The starting design is a 119-residue nanobody that finds no well-defined position on its target, an ArsR family transcriptional regulator from Actinomycetes. All structures and binding outcomes described here are computed predictions, and none has been measured in an experiment.

Target sequence: MVVDELPCEDEQTDLLFHALADATRRDIVRRVLVQEASVSALAAHYAMSFAAVQKHVAVLERAHLVVKQRRGREQIVHGHVDALRRAARLLAALEELWRGRADRMAAVLAELDPDGGTPPDAPAPPAAPDGVPA

Starting nanobody: QVQLVESGGGLVQAGGSLRLSCAASGSISSNYAAGWYRQAPGKQRELVATITSRGIPDYADSVKGRFTISRDNAKNTVYLQMNSLKPEDTAVYYCRHVIQDGDNYYDYWGQGTQVTVSS

Structure prediction before any mutation:
Amino acid sequence: MVVDELPCEDEQTDLLFHALADATRRDIVRRVLVQEASVSALAAHYAMSFAAVQKHVAVLERAHLVVKQRRGREQIVHGHVDALRRAARLLAALEELWRGRADRMAAVLAELDPDGGTPPDAPAPPAAPDGVPA
Amino acid sequence: QVQLVESGGGLVQAGGSLRLSCAASGSISSNYAAGWYRQAPGKQRELVATITSRGIPDYADSVKGRFTISRDNAKNTVYLQMNSLKPEDTAVYYCRHVIQDGDNYYDYWGQGTQVTVSS
């Protein structure tokens, strides 16, 4: 088993959501999905140091949200839709778990059985998550 | 060592025009992106316009349609044509070049030029 040599799916998921948890990085992704951009053009666009922008690009690259390619004397950043599709699938799966909990809750309530059992799969009340995925 | 020299600033009436220039000293690669930024007293520096090494411009919403960024690669000079100026455009304007040299990047700022738009 080579678990130490390959990132597990949880590690890739952590990298993906960490990369998206920053407004500048989300804006970079938006821009390069519309049109590729050199690292220097990205640095010029943001009122921050080149090193800071390069750090953001590196985080995005580790998450597979962008790819850098050398083109002559420049580094060109391309958006990578497959990582975004993976994020969308993960969020949809979480929403489906919530929907499934609501269905199981309705089934439990319909039985109204005083034998006092906690249903084997009765969910904890939700913490009323709000707009987190936005 | 590269120095950026801005010129073209000054006092102008509202509705008037100015053209800023940003010349880089010495011979440098044309593989640079450039931008104009401005800072009014007591405010943060904000982006005005950028232009890529291939000449693709981008603008802040507040200046779109009034300002035009352009570049002359033979002179290593970047221009900002500012039309229909408003008192709100009053600021110190700074030029910036981000120059690529292989795997290294260099970031240069000018010292700034004052633009004052009187009402």

Residues are numbered sequentially along each chain, not by an antibody scheme. Target residues are labelled as such, and all others belong to the nanobody. Each design is made from, and compared with, the running best, which is initially the starting design.

Design 1 makes the edit D107→Q, removing a negative charge from CDR3. Without a settled starting pose, D107 has no target partner that can be assigned. The edit is predicted to destabilize the complex. The pose remains uncertain, so contacts cannot explain the result.

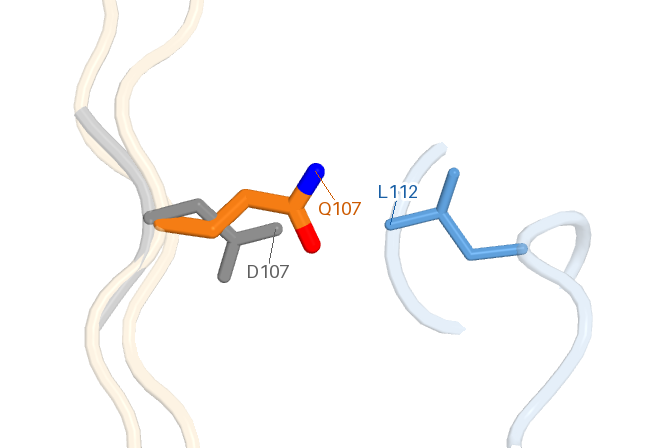
D107→Q near target L112, with the old nanobody overlaid on the new pose, the old side chain in gray, the new one in orange and the target in blue. Throughout, dashed lines are the polar contacts of just the one model drawn; the description keeps to bonds found in a majority of the models.

Design 2 carries V98→Y, exchanging a small branched side chain in CDR3 for a large aromatic one. This is predicted to destabilize the complex. Tyrosine is common in antibody interfaces, but here it finds no dependable partner.

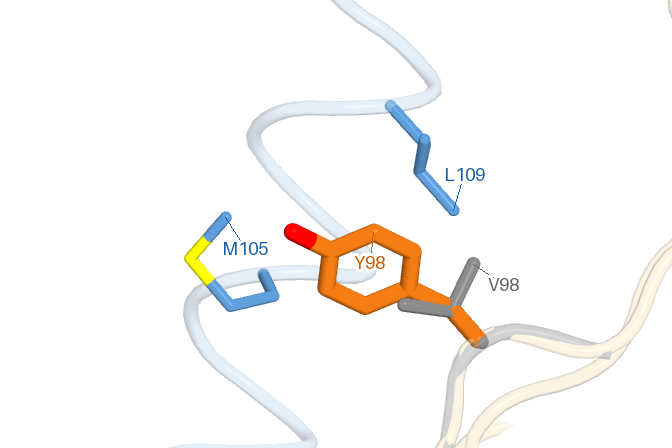
V98→Y with target M105 and L109.

Design 3 puts a hydrophobic residue in place of a polar one in each loop: N31→W in CDR1, T50→I in CDR2 and Q100→L in CDR3. The predicted effect is destabilizing, and the added nonpolar surface does not settle the nanobody on any site.

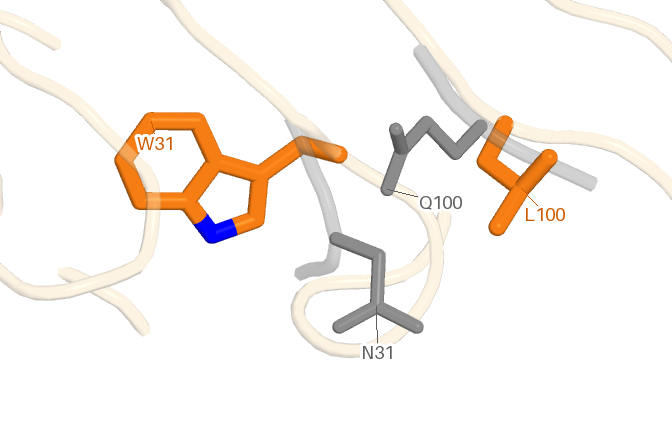
Q100→L and N31→W, with no target residue near enough to draw.

Design 4 introduces isoleucine through A34→I in CDR1, T52→I in CDR2 and D101→I in CDR3. Together these edits are predicted to destabilize the complex. The placement is again too uncertain to suggest a cause.

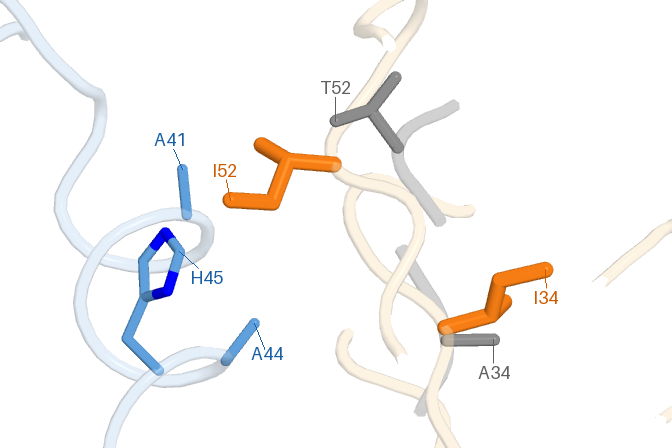
T52→I and A34→I with target A41, A44 and H45.

In design 5, D58→E lengthens an acid in CDR2, while Q100→G removes a side chain and D107→N removes a charge in CDR3. A less stable complex is predicted, with no reliable interface. Glycine may loosen the loop, but its effect cannot be separated from the others.

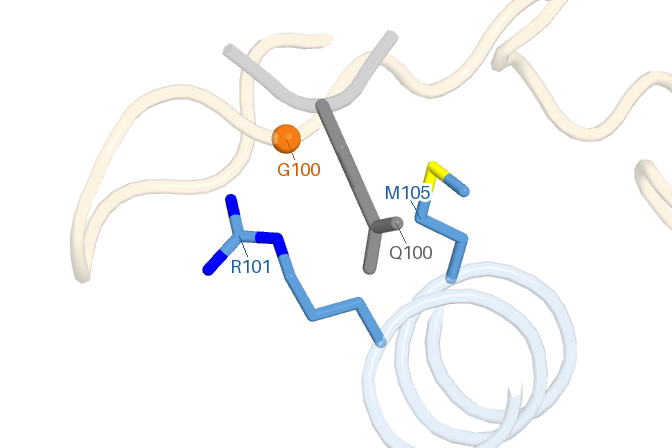
Q100→G with target R101 and M105.

Design 6 combines A33→N in CDR1 with D101→S and G102→R, which make CDR3 more positive. The combination is predicted to destabilize the complex, and none of the new residues has a contact that can be trusted.

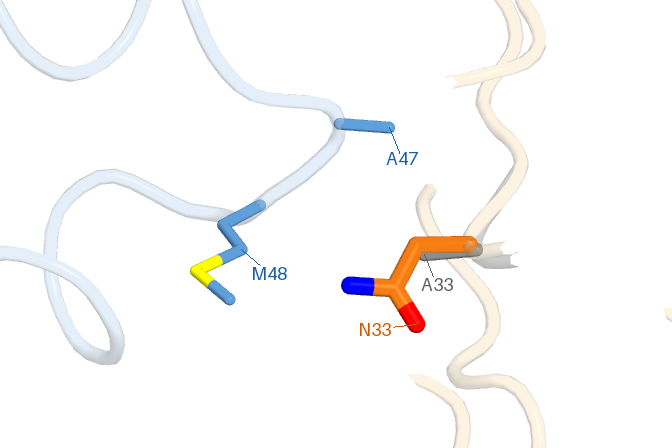
A33→N with target A47 and M48.

Design 7 has S29→G in CDR1, S53→T in CDR2 and D101→F, which trades a CDR3 acid for an aromatic ring. These edits are predicted to destabilize the complex. Where the nanobody sits is still unresolved.

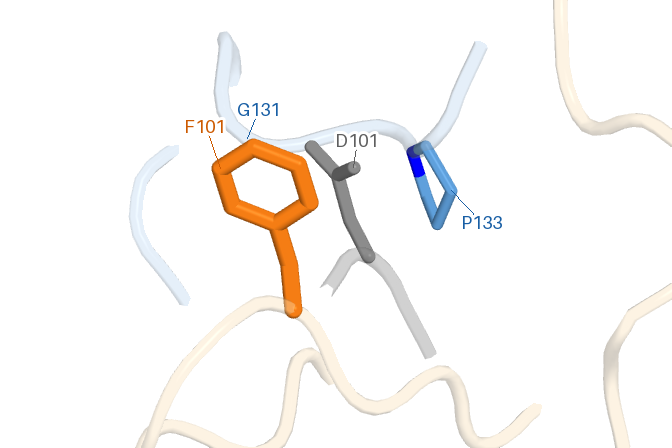
D101→F with target G131 and P133.

Design 8 adds an acid to CDR1 with S29→D and alters CDR3 with R96→W and G102→S. Destabilization is predicted, without a definite pose to interpret. The starting design remains the running best.

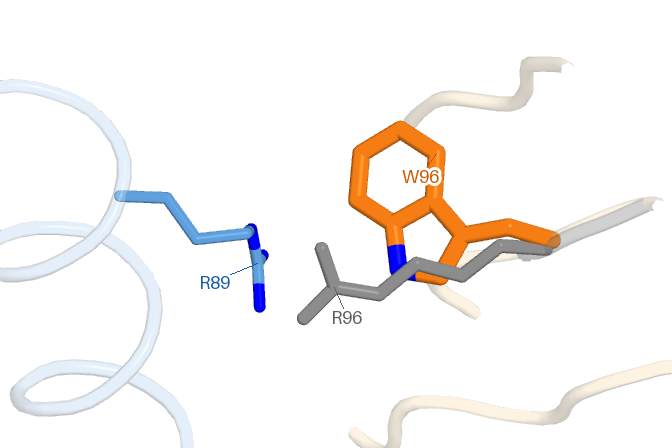
R96→W with target R89.

Design 9 makes the single edit Q100→E, turning a CDR3 amide with no assignable partner into an acid of nearly the same shape. The edit is predicted to stabilize the complex, and this design becomes the running best. The nanobody now takes a defined pose. E100 hydrogen-bonds to the backbone of target S40 and Q75 and to the side chain of target S40, and it rests against target S40, F50 and E74. A carboxylate accepts hydrogen bonds through both oxygens, which probably suits this cluster of backbone and hydroxyl donors. That benefit appears to outweigh the nearby negative charge of target E74.

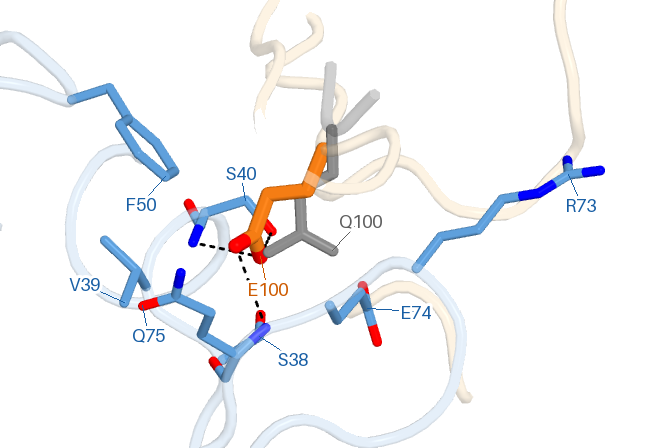
Q100→E with target S38, V39, S40, F50, R73, E74 and Q75.

Design 10 adds a small hydroxyl side chain to CDR1 with G35→S. In the running best, G35 has no persistent contact with the target. The edit is predicted to destabilize the complex greatly, and the defined pose disappears. No lost contact at this position accounts for that, although serine might crowd its neighbours in a space where glycine fits.

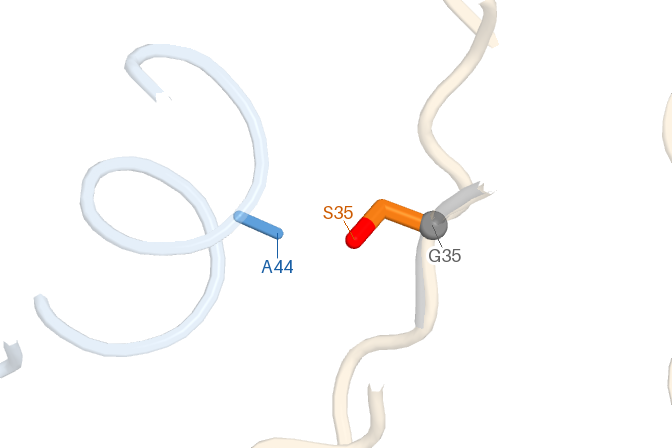
G35→S overlaid on the earlier pose, with target A44.

Design 11 combines S29→D in CDR1 with V98→T and E100→D in CDR3. S29 has no regular partner, V98 lies against target S40 and F50, and E100 holds its hydrogen bonds to target S40 and Q75. Strong destabilization is predicted, and the nanobody no longer docks in a definite way. Aspartate keeps the charge but may be too short to reach the same donors, while threonine brings a hydroxyl to a partly nonpolar contact. Any of the edits could contribute.

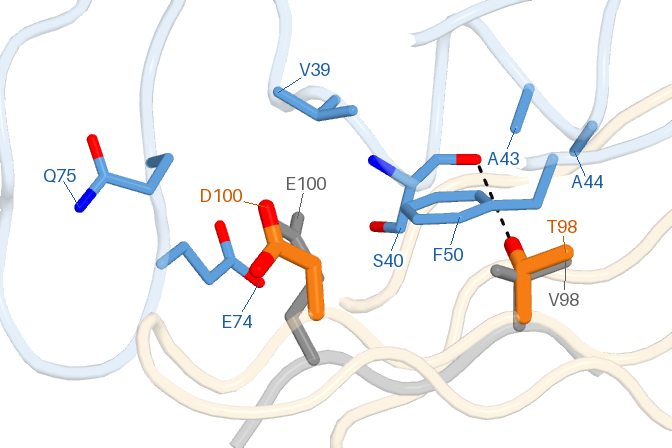
E100→D and V98→T with target residues including S40, A43, F50, E74 and Q75.

Design 12 changes CDR3 through R96→G, D103→E and Y105→T. Beforehand, R96 hydrogen-bonds to the backbone of target A43 and M48, D103 forms a salt bridge with target R70, and Y105 leans on target F50. The set is predicted to destabilize the complex severely, leaving no clear pose. Removing both a hydrogen-bond donor and an aromatic contact is a plausible cause, and the longer acid may also fit its salt bridge less well.

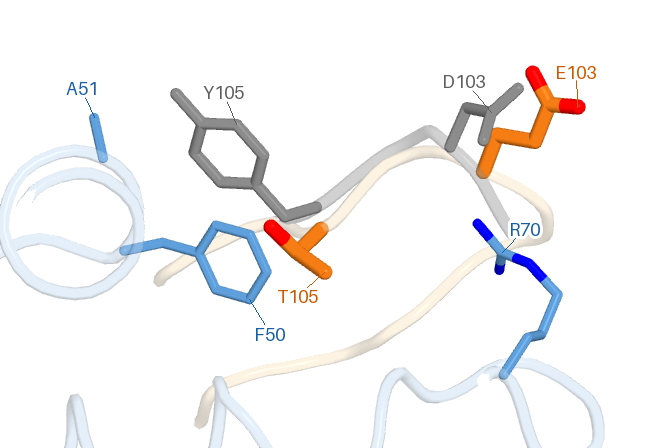
Y105→T and D103→E overlaid on the earlier pose, with target F50, A51 and R70.

Design 13 brings together G35→S, R96→K and Y105→H. G35 lacks a lasting target contact, R96 bonds to the backbone of target A43 and M48, and Y105 touches target F50. These edits are predicted to stabilize the complex, and all three join E100 in the running best.

S35 now sits against target A44 and hydrogen-bonds to its backbone. K96 reaches the backbone of target Y46 as well as that of target A43 and M48, and H105 contacts target F50 and A51. Framework Y37 gains hydrogen bonds to the backbone of target H45 and Y46 and packing with the latter, while A33 loses contact with target A41. Since G35→S alone is predicted to be strongly destabilizing, its effect depends on the accompanying edits. One possibility is that lysine, slimmer at its tip than arginine, leaves room for the serine while still donating to the target's carbonyls.

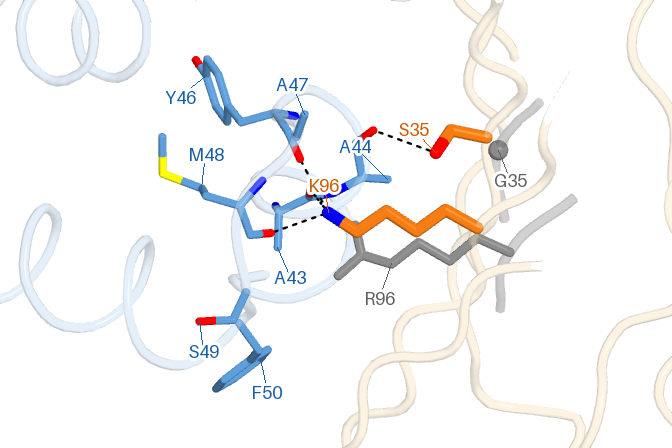
R96→K and G35→S with target A43, A44 and Y46 through F50.

Design 14 carries S35→M, D58→E and D101→Q. S35 bonds to the backbone of target A44, D58 pairs with target R31 and hydrogen-bonds to target H45, and D101 forms a salt bridge with target R73. The prediction is a large destabilization, with no dependable placement. Methionine may be too bulky for the serine's space, glutamate may overshoot the aspartate's partners, and glutamine cannot keep a salt bridge. Their separate shares are unknown.

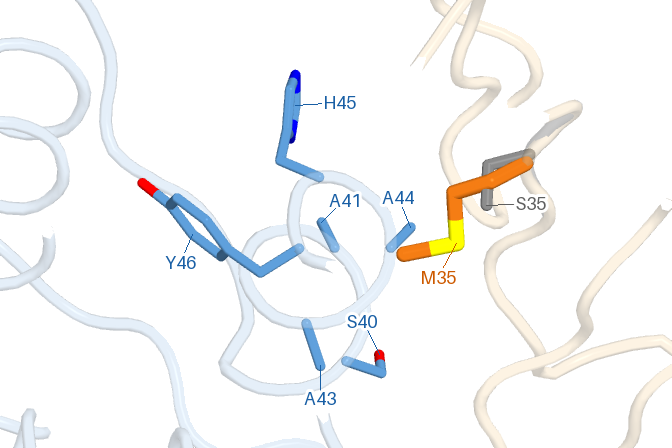
S35→M overlaid on the earlier pose, with target S40, A41 and A43 through Y46.

Design 15 makes the edit E100→Q, at the residue that bonds to target S40 and Q75 and lies close to the acid of target E74. This is predicted to destabilize the complex greatly. The pose shifts, and Q100 only grazes target R73. Its neighbours lose their hold too: the salt bridges from D101 to target R73 and from D103 to target R70 disappear, as does the backbone hydrogen bond between G102 and target R73. This isolated edit suggests that the carboxylate anchors a whole stretch of CDR3, which an amide of similar size cannot do.

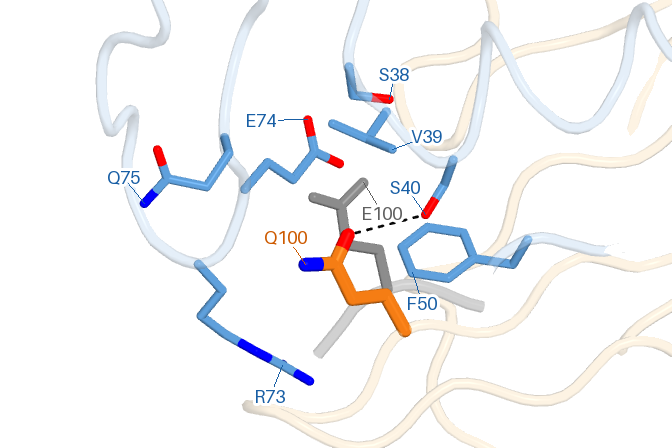
E100→Q with target S38, V39, S40, F50, R73, E74 and Q75.

Design 16 combines T52→S and S53→Q in CDR2 with I99→V in CDR3. T52 rests on target A41, S53 hydrogen-bonds to target E74, and I99 has no consistent target contact. The edits are predicted to stabilize the complex, making this design the running best.

Q53 now hydrogen-bonds to target S40 and lies along target E74. S52 only brushes target A41, and V99 still has no regular partner. Nearby, N31 gains a hydrogen bond to target E74, A33 moves its contact from target S40 to target A41, and the charge of E100 is no longer close to that of target E74. The longer reach of glutamine and reduced repulsion could explain the gain, although no edit is tested alone.

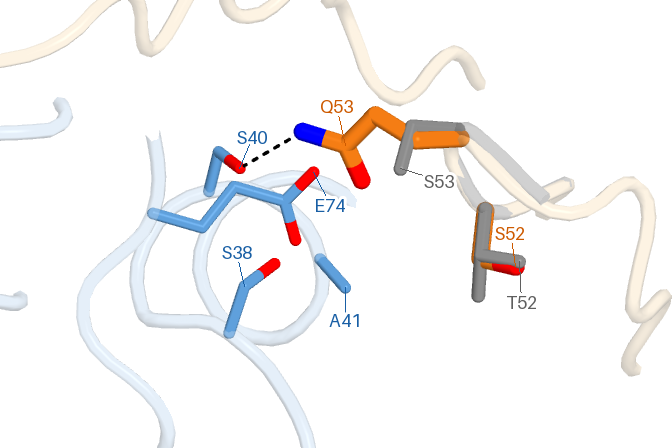
S53→Q and T52→S with target S38, S40, A41 and E74.

Design 17 makes the edit I56→L at a CDR2 residue that scarcely reaches target Q35. The predicted stability of the complex is essentially unchanged, and the edit is not kept. L56 makes fuller contact with target Q35, but a little more packing against this polar residue seems to add little.

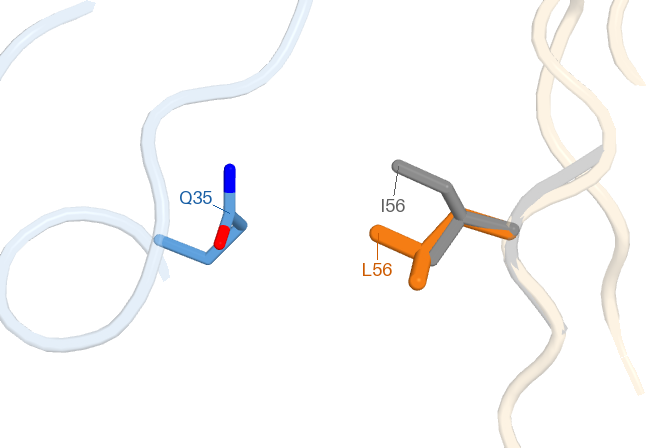
I56→L with target Q35.

Design 18 carries Q53→S, E100→D and H105→Y. Q53 contacts target S40 and E74, E100 bonds to target S40 and Q75, and H105 lies against target F50. The combination is predicted to destabilize the complex sharply, and the pose becomes indeterminate. S53 and Y105 both occur in earlier designs with defined poses, whereas both designs containing D100 lack one. The shortened acid is therefore the likeliest cause, though it never appears as a single edit.

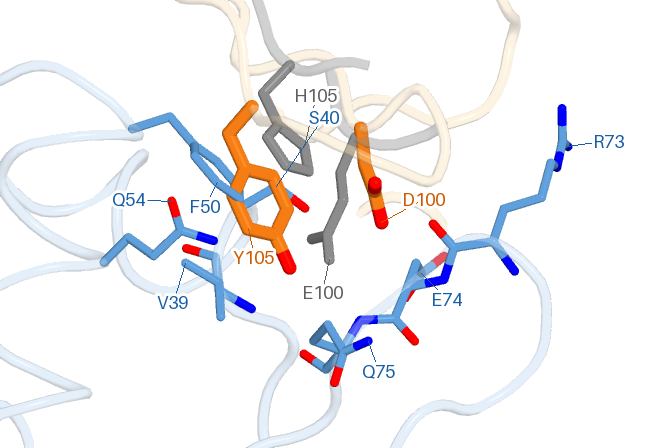
E100→D and H105→Y overlaid on the earlier pose, with target residues including S40, F50, R73, E74 and Q75.

The best design overall is design 16, which carries G35→S, T52→S, S53→Q, R96→K, I99→V, Q100→E and Y105→H. It is predicted to form a far more stable complex than the starting design, with a well-defined interface.

Final nanobody: QVQLVESGGGLVQAGGSLRLSCAASGSISSNYAASWYRQAPGKQRELVATISQRGIPDYADSVKGRFTISRDNAKNTVYLQMNSLKPEDTAVYYCKHVVEDGDNHYDYWGQGTQVTVSS

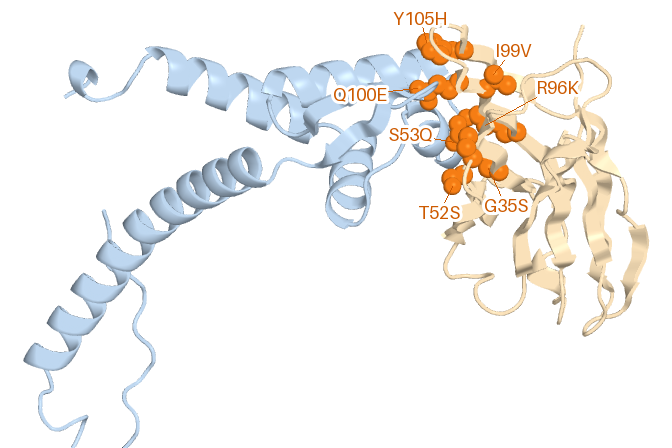
The whole final complex, with the target in pale blue, the nanobody in pale orange and the side chains that differ from the start as orange spheres.

The predictions favor a binder that hydrogen-bonds to this target's exposed backbone. The clearest preference is for glutamate at nanobody position 100, whose charge and reach appear to suit the backbone of target S40 and Q75. A second group of donors, S35, K96 and framework Y37, engages the backbone from target A43 to M48. Serine at position 35 is favored only in designs that also carry K96 and H105.

Around these anchors, the favored interface pairs acids with arginines: D58 with target R31, D101 with target R73 and D103 with target R70. Compact nonpolar V98, a ring at position 105 and D107 lie against target F50. The neutral polar residues N31 and Q53 meet target E74, and the backbone of G102 bonds to that of target R73. These roles rest on modelled contacts and combined edits, so they are less certain than that of E100.

The predictions argue against neutralizing E100 and, with less certainty, against shortening it, placing a bulky residue at position 35, or stripping away the donor at 96, the acid at 101 or the packing around target F50. They give no support to adding large hydrophobic residues to an undocked nanobody, and instead favor polar side chains whose length and charge match specific partners on the target.